The target was a phage tail assembly chaperone from Pseudomonadaceae.

Target sequence: MRKEDFYTKPNADKGVKMPLMQADGSQSEHWLMVRGIDSDAFRKTKFEGARAMRDLPANASDWDRAEARDESVMNSLVALVADWSFEEPCTPEAVREFLSNAPLIADAVDSVAADRSRFFGIASEPSSSTPKQS

Starting minibinder: STPKERLEERKYRPLRAMNRKLTHDFVLLENGKDGKKKEQAKQLFEALHPKFKKLYKEIKKIEQ

A model of the two together, with the target as the first chain:
Amino acid sequence: MRKEDFYTKPNADKGVKMPLMQADGSQSEHWLMVRGIDSDAFRKTKFEGARAMRDLPANASDWDRAEARDESVMNSLVALVADWSFEEPCTPEAVREFLSNAPLIADAVDSVAADRSRFFGIASEPSSSTPKQS
Amino acid sequence: STPKERLEERKYRPLRAMNRKLTHDFVLLENGKDGKKKEQAKQLFEALHPKFKKLYKEIKKIEQ
Repeated sequence: MRKEDFYTKPNADKGVKMPLMQADGSQSEHWLMVRGIDSDAFRKTKFEGARAMRDLPANASDWDRAEARDESVMNSLVALVADWSFEEPCTPEAVREFLSNAPLIADAVDSVAADRSRFFGIASEPSSSTPKQS
Repeated sequence: STPKERLEERKYRPLRAMNRKLTHDFVLLENGKDGKKKEQAKQLFEALHPKFKKLYKEIKKIEQ
């Protein structure tokens, strides 16, 4: 057993393949690459979100504060998606549109990213066509 | 909240929970290295999938 076997950050930065469910609950051919919460991308959005909340004007309404919080949450979810199987380029804007219109998938992204058990070890070479098996 | 909204939340909450469980099973099957855990994930899918389909259909009826 090596010290790297205790790492979660390298694989959190790379992501794990999260297959998407169809409406009937069966697995589809589509997937997202989902980063872990130990990733730099996620941690950066948490920092930026906290900064955005502190930077609100003193007279910001409750609605303004709720909107800023919701924006911060969505920014973090978007940062968790490193890649996908769809034909469109996996841009932050495209991911935001997708997750905002697919709330069950957005919830799944959050849940998978928070489960550190999937991210232990040294990062493996990413493969969209040959997922890692055990 | 309205009675319709309460019914939708009551049905949607278990759907959300099953969605999480099934998604974690898919992640384990796709990325996992432990054959025993992968076999358990297959068994869990077989148990949950029919329940998910039934619940989803019930929610669709309410939305109509």

All structures and binding outcomes here were predicted by computation, and none was measured.

The first candidate swapped binder phenylalanine 52 to valine in helix 2, removing a ring that lay against target Met21, Asp24 and Gly25. Predicted affinity fell steeply, and the start remained the running best. No reliable bound structure emerged; valine was probably too short to cover this target loop.

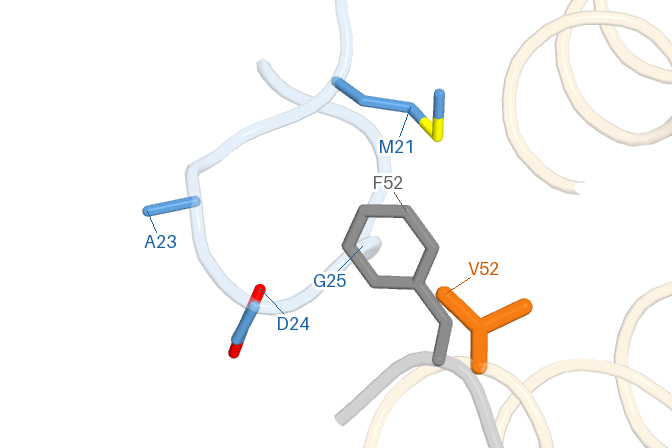
Phenylalanine 52 to valine, with the old side chain gray, the new one orange, and target Met21, Ala23, Asp24 and Gly25 blue. In every panel, a dashed line is a polar contact in that particular model; some don't hold up in repeat predictions, and the text doesn't count them.

The next candidate paired glutamate 30 to methionine, in helix 1, with glycine 32 to leucine, in the loop. Glu30 had touched target Pro19 and salt-bridged to Lys17, while Gly32 had no lasting contact. Predicted binding was greatly diminished. The binder's placement became uncertain, perhaps through the lost charge pair or a less flexible loop.

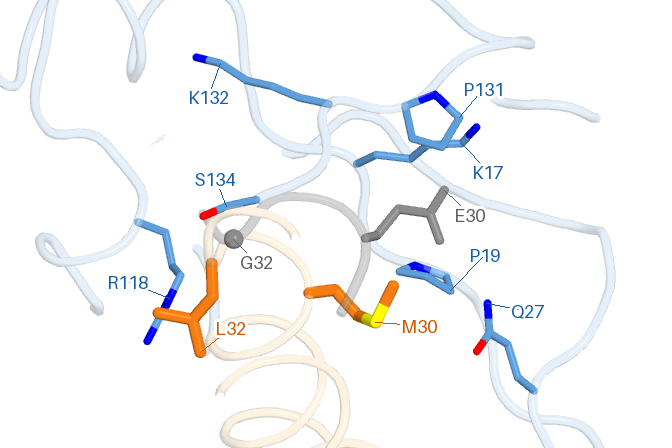
Glutamate 30 to methionine and glycine 32 to leucine, overlaid on the earlier pose near target Lys17 and Pro19.

Arginine 16 to glutamate changed a helix 1 residue resting on target Asp107. Under this swap, modelled binding was far worse. No convincing complex formed, plausibly because the two acidic side chains repelled each other.

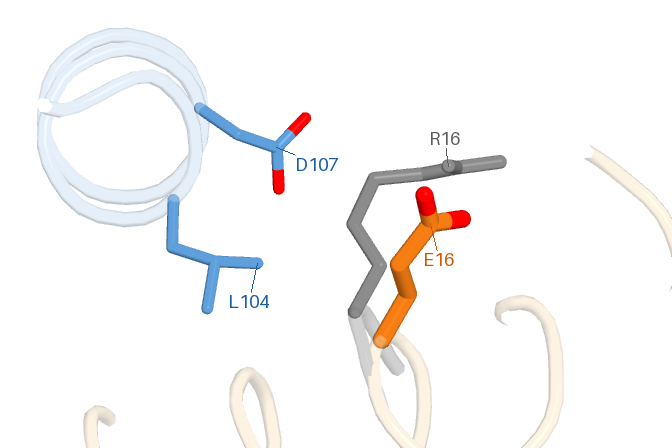
Arginine 16 to glutamate, overlaid on the earlier pose near target Leu104 and Asp107.

Lysine 33 to histidine came with histidine 49 to leucine. The binder's loop residue Lys33 had no regular partner, whereas His49 in helix 2 hydrogen-bonded to the target backbone at Asp24 and Ser26. Computed affinity dropped sharply, leaving no dependable pose. Leucine's inability to make those bonds was a possible cause, though neither swap was isolated.

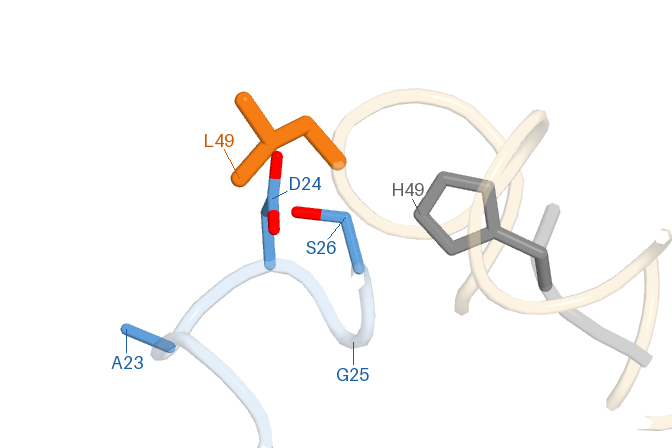
Histidine 49 to leucine, overlaid on the earlier pose near target Asp24, Gly25 and Ser26.

Leucine 15 to phenylalanine was examined with phenylalanine 52 to tyrosine. Leu15 in helix 1 had touched target Leu104, and Phe52 the loop from Met21 to Gly25. Predicted binding was enhanced, and this candidate became the running best. Both new rings kept their predecessors' partners. Binder Asn31 gained packing on target Lys17, while binder Asn19 and Lys53 let go of Leu104 and Asp24, respectively. These contacts did not clearly explain the gain.

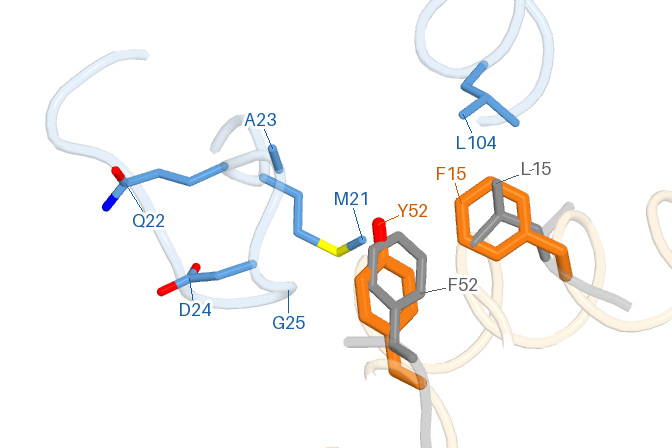
Phenylalanine 52 to tyrosine and leucine 15 to phenylalanine, with target Met21, Asp24, Gly25 and Leu104.

Phenylalanine 26 to leucine replaced a helix 1 ring that spanned target Pro19, Met21, Ser26 and Gln27. Under this swap, predicted binding was far better, making it the running best. Leu26 kept only the nonpolar partners, Pro19 and Met21. Binder Asn19, His24 and Leu28 gained contacts with target Leu104, Ser111 and Arg118, respectively, although helix 2 loosened at Met21 and Asp24. The smaller side chain may have let helix 1 sit more snugly.

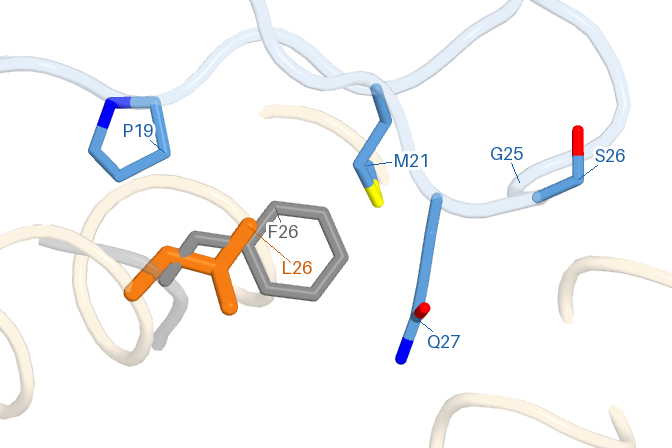
Phenylalanine 26 to leucine, with target Pro19, Met21, Ser26 and Gln27.

Glutamate 30 to phenylalanine was combined with tyrosine 56 to valine. Glu30 had paired with target Lys17, and Tyr56 in helix 2 had covered target Ala23 and Asp24. Expected affinity fell far, and the binder could not be placed reliably. Losing either the salt bridge or the ring's packing could have been responsible.

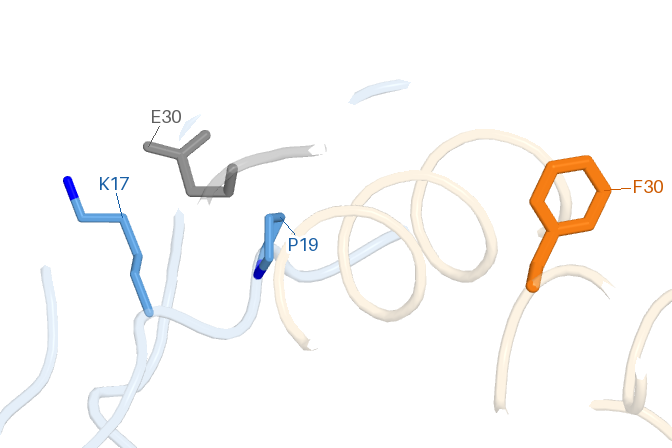
Glutamate 30 to phenylalanine, overlaid on the earlier pose near target Lys17 and Pro19.

Another candidate carried arginine 20 to histidine and tyrosine 52 to asparagine. Arg20 in helix 1 had salt-bridged to target Asp107; Tyr52 had hydrogen-bonded to the target's Ala23 backbone and lain across Asp24 and Gly25. Modelled binding was severely diminished, with no trustworthy complex. Both replacements may have lacked the necessary reach.

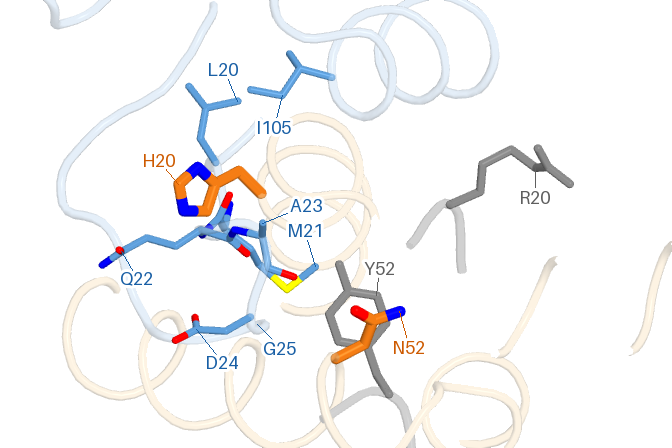
Tyrosine 52 to asparagine and arginine 20 to histidine, overlaid on the earlier pose near target Ala23, Asp24, Gly25 and Ile105.

Threonine 23 to alanine and leucine 28 to lysine both altered helix 1, where Thr23 had met target Met18 and Ala108, and Leu28 had met target Arg118. Under these swaps, computed binding was much worse and the pose unresolved. Alanine might have left a gap, or lysine might have been repelled by Arg118.

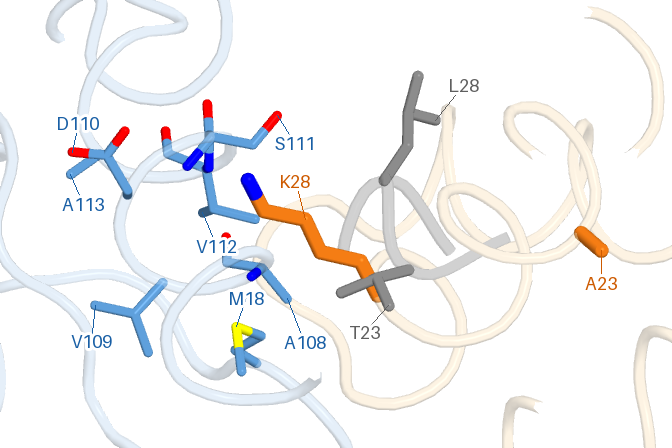
Threonine 23 to alanine and leucine 28 to lysine, overlaid on the earlier pose near target Met18, Ala108 and Val112.

Leucine 28 to glutamate, made alone, changed the same neighbor of target Arg118. Predicted affinity dropped steeply. An acid could in principle pair with arginine, but there was no reliable structure whose contacts might explain the loss.

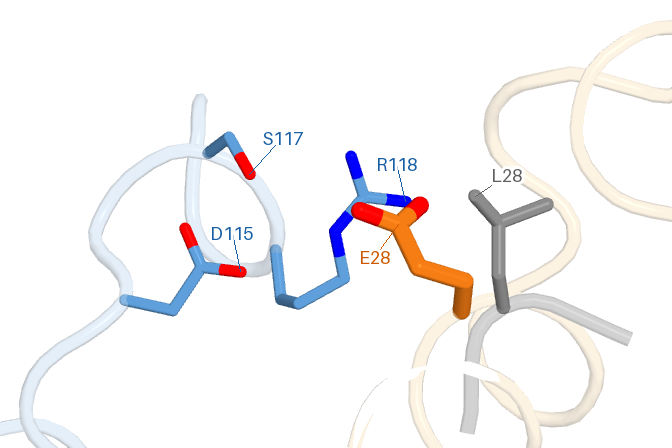
Leucine 28 to glutamate, overlaid on the earlier pose near target Asp115, Ser117 and Arg118.

Phenylalanine 15 to leucine, leucine 44 to aspartate and tyrosine 52 to lysine were examined together. Phe15 had touched target Leu104, Tyr52 had spanned target Ala23 to Gly25, and Leu44 had no stable contact. Predicted binding was diminished. Leu15 still reached Leu104, but Lys52 kept only Gly25, suggesting that losing tyrosine's ring and hydrogen bond contributed.

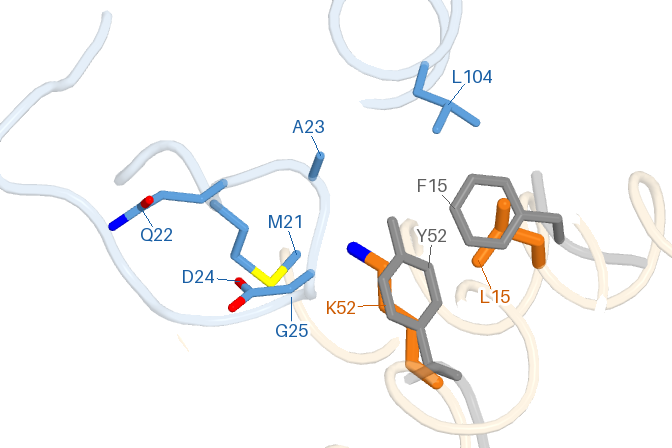
Tyrosine 52 to lysine and phenylalanine 15 to leucine, with target Ala23, Asp24, Gly25 and Leu104.

Arginine 16 to valine accompanied glutamate 30 to tyrosine. In the running best, Arg16 leaned on target Leu104, and Glu30 on target Lys17 and Pro19. Under this pair, modelled binding was far worse, with no settled pose. The missing salt bridge to Lys17 was again a suspect, as was valine's poor fit in helices.

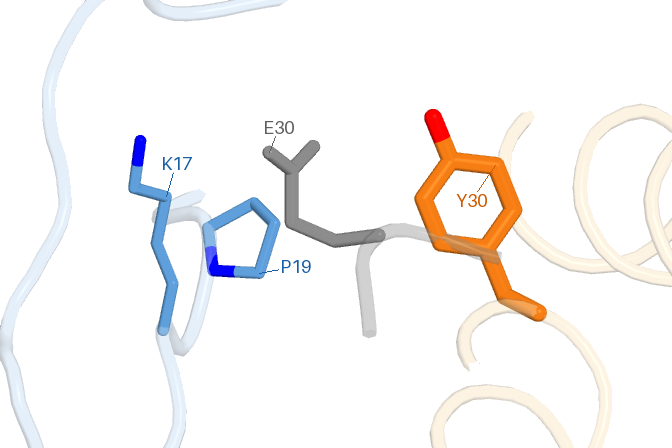
Glutamate 30 to tyrosine, overlaid on the earlier pose near target Lys17 and Pro19.

Valine 27 to tryptophan came with tyrosine 56 to leucine. Val27 in helix 1 had nestled among target Met18, Val112 and Arg118, and Tyr56 against target Ala23 and Asp24. Computed affinity plunged, and no credible complex remained. Tryptophan was probably too bulky for that hollow, although the other swap could also have mattered.

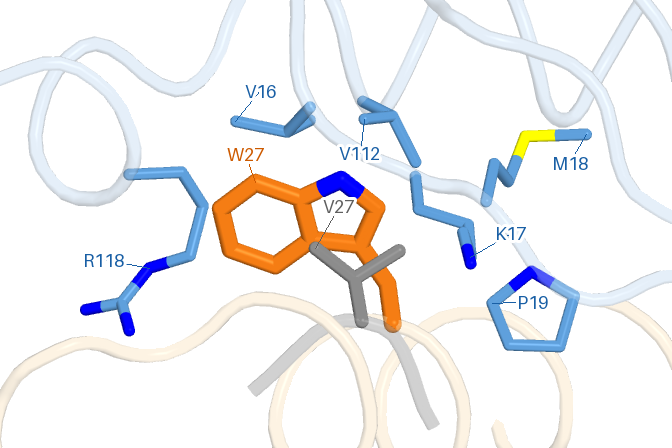
Valine 27 to tryptophan, overlaid on the earlier pose near target Met18, Val112 and Arg118.

Leucine 44 to aspartate was then examined alone, at a helix 2 position with no persistent target contact. Predicted binding was essentially unaffected, and the running best stood. Asp44 also found no partner, which suggested that the earlier triple swap had suffered from its changes at 15 or 52.

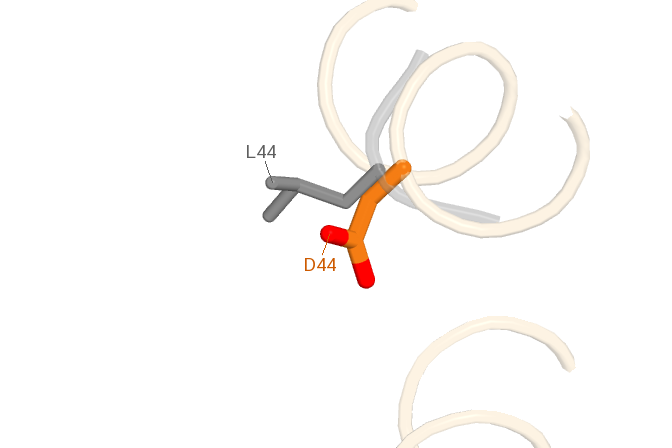
Leucine 44 to aspartate, with no target residue near enough to draw.

Histidine 24 to leucine was paired with histidine 49 to asparagine. His24 in helix 1 had hydrogen-bonded to target Ser111 and Asp115 and touched Val112; His49 had bonded to the target's Gly25 backbone. Under these swaps, expected binding was far worse. Asn49 preserved its bond, but Leu24 retained only Val112, and binder Tyr52 lost target Ala23 and Asp24. The missing polar contacts at 24 seemed the likelier cause.

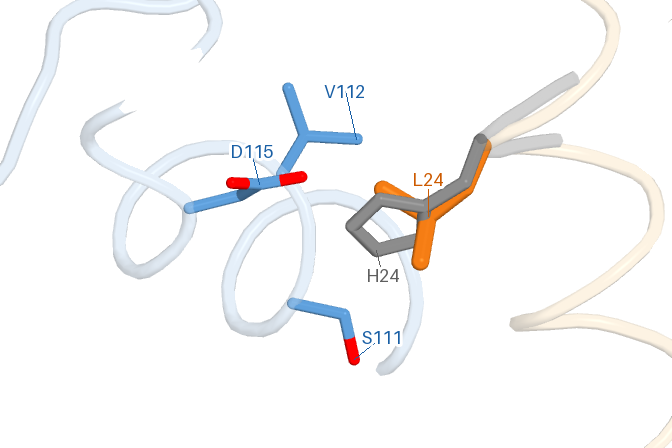
Histidine 24 to leucine, with target Ser111, Val112 and Asp115.

Phenylalanine 15 to valine and asparagine 31 to glutamine altered opposite ends of helix 1's contact surface. Phe15 had rested on target Leu104, while Asn31 had touched target Val16 and bonded to the Lys17 backbone. Predicted affinity fell heavily, and the pose became uncertain. Glutamine's extra length may have misplaced the amide, though valine could have shared the blame.

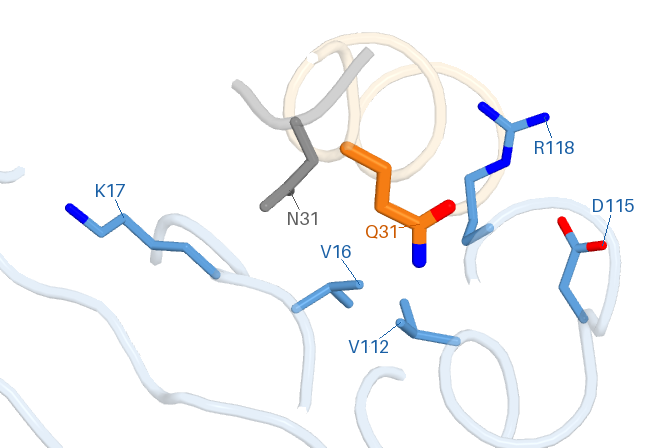
Asparagine 31 to glutamine, overlaid on the earlier pose near target Val16 and Lys17.

Arginine 16 to tyrosine was examined with lysine 33 to phenylalanine. The old residues had touched target Leu104 and Ile122, respectively. Modelled binding was greatly diminished, without a dependable complex. Removing two positive charges may have weakened attraction to the target's acidic patches.

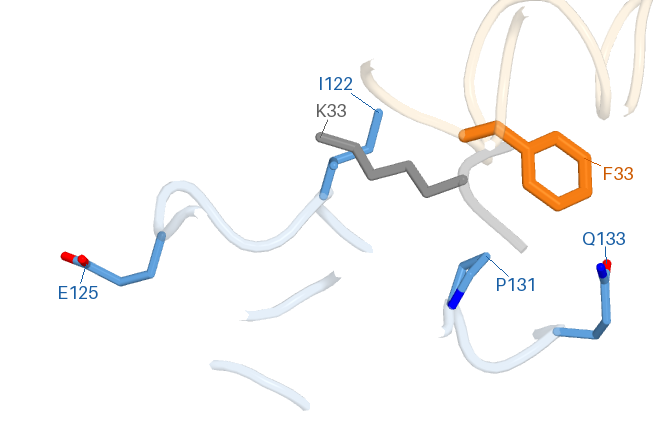
Lysine 33 to phenylalanine, with target Ile122, Glu125, Pro131 and Gln133.

A further candidate combined glutamate 8 to leucine, phenylalanine 15 to leucine and leucine 28 to glutamate, all in helix 1. Glu8 had no steady partner, Phe15 had touched target Leu104, and Leu28 target Arg118. Under these swaps, predicted binding was better, and all were kept. Glu28 formed a salt bridge with Arg118, Leu15 only grazed Leu104, and Leu8 stayed off the interface. Binder Asn19 regained its bond to the Leu104 backbone, while binder His24 lost its bonds to target Asp115 and the Ser111 backbone. The salt bridge may have helped, but Glu28 alone had fared far worse, and the contacts did not explain why the combination differed.

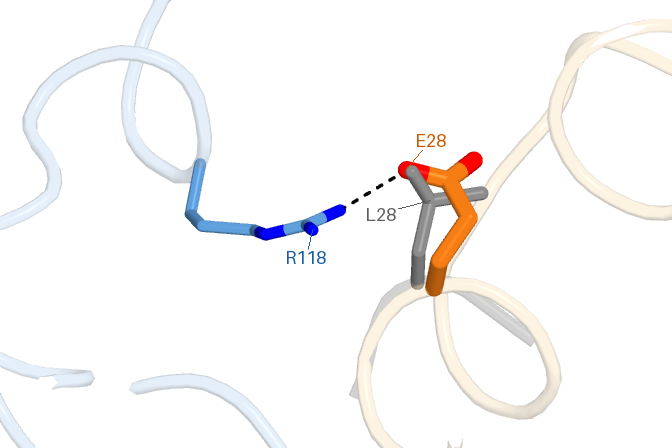
Leucine 28 to glutamate, with target Arg118.

That candidate was the best overall and was predicted to bind far better than the start, with a confidently modelled interface. It differed from the start by Leu8, Leu26, Glu28 and Tyr52.

Final sequence: STPKERLLERKYRPLRAMNRKLTHDLVELENGKDGKKKEQAKQLFEALHPKYKKLYKEIKKIEQ

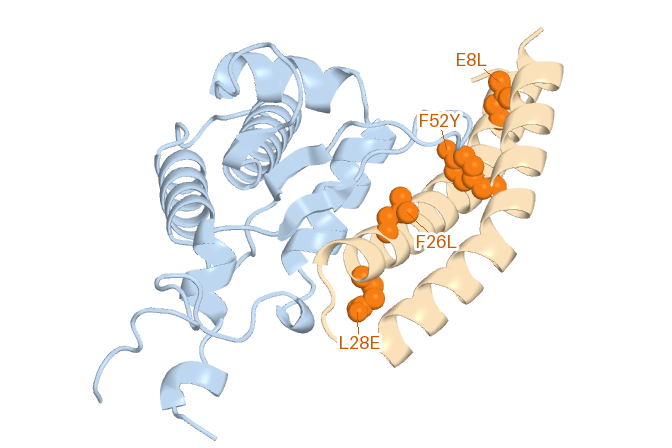
The final complex, with the target pale blue, the binder pale orange and side chains differing from the start as orange spheres.

The predictions favored a compact center on binder helix 1: Thr23 against target Met18 and Ala108, Val27 against Met18 and Val112, and, most clearly, leucine over phenylalanine at 26 against Pro19 and Met21. Around it they favored complementary charges, with binder Arg16 and Arg20 near target Asp107, Glu30 at target Lys17 and, only alongside its companion swaps, Glu28 at target Arg118. Binder Asn19, His24, Asn31 and His49 supplied hydrogen bonds, while aromatic Tyr52 and Tyr56 covered the target loop around Asp24.

The predictions disfavored an acid at 16 and a small side chain at 52. Less certainly, since those swaps came in combinations, they also disfavored bulk at 27, losing the acid at 30 or the ring at 56, and nonpolar residues at 24 or 49.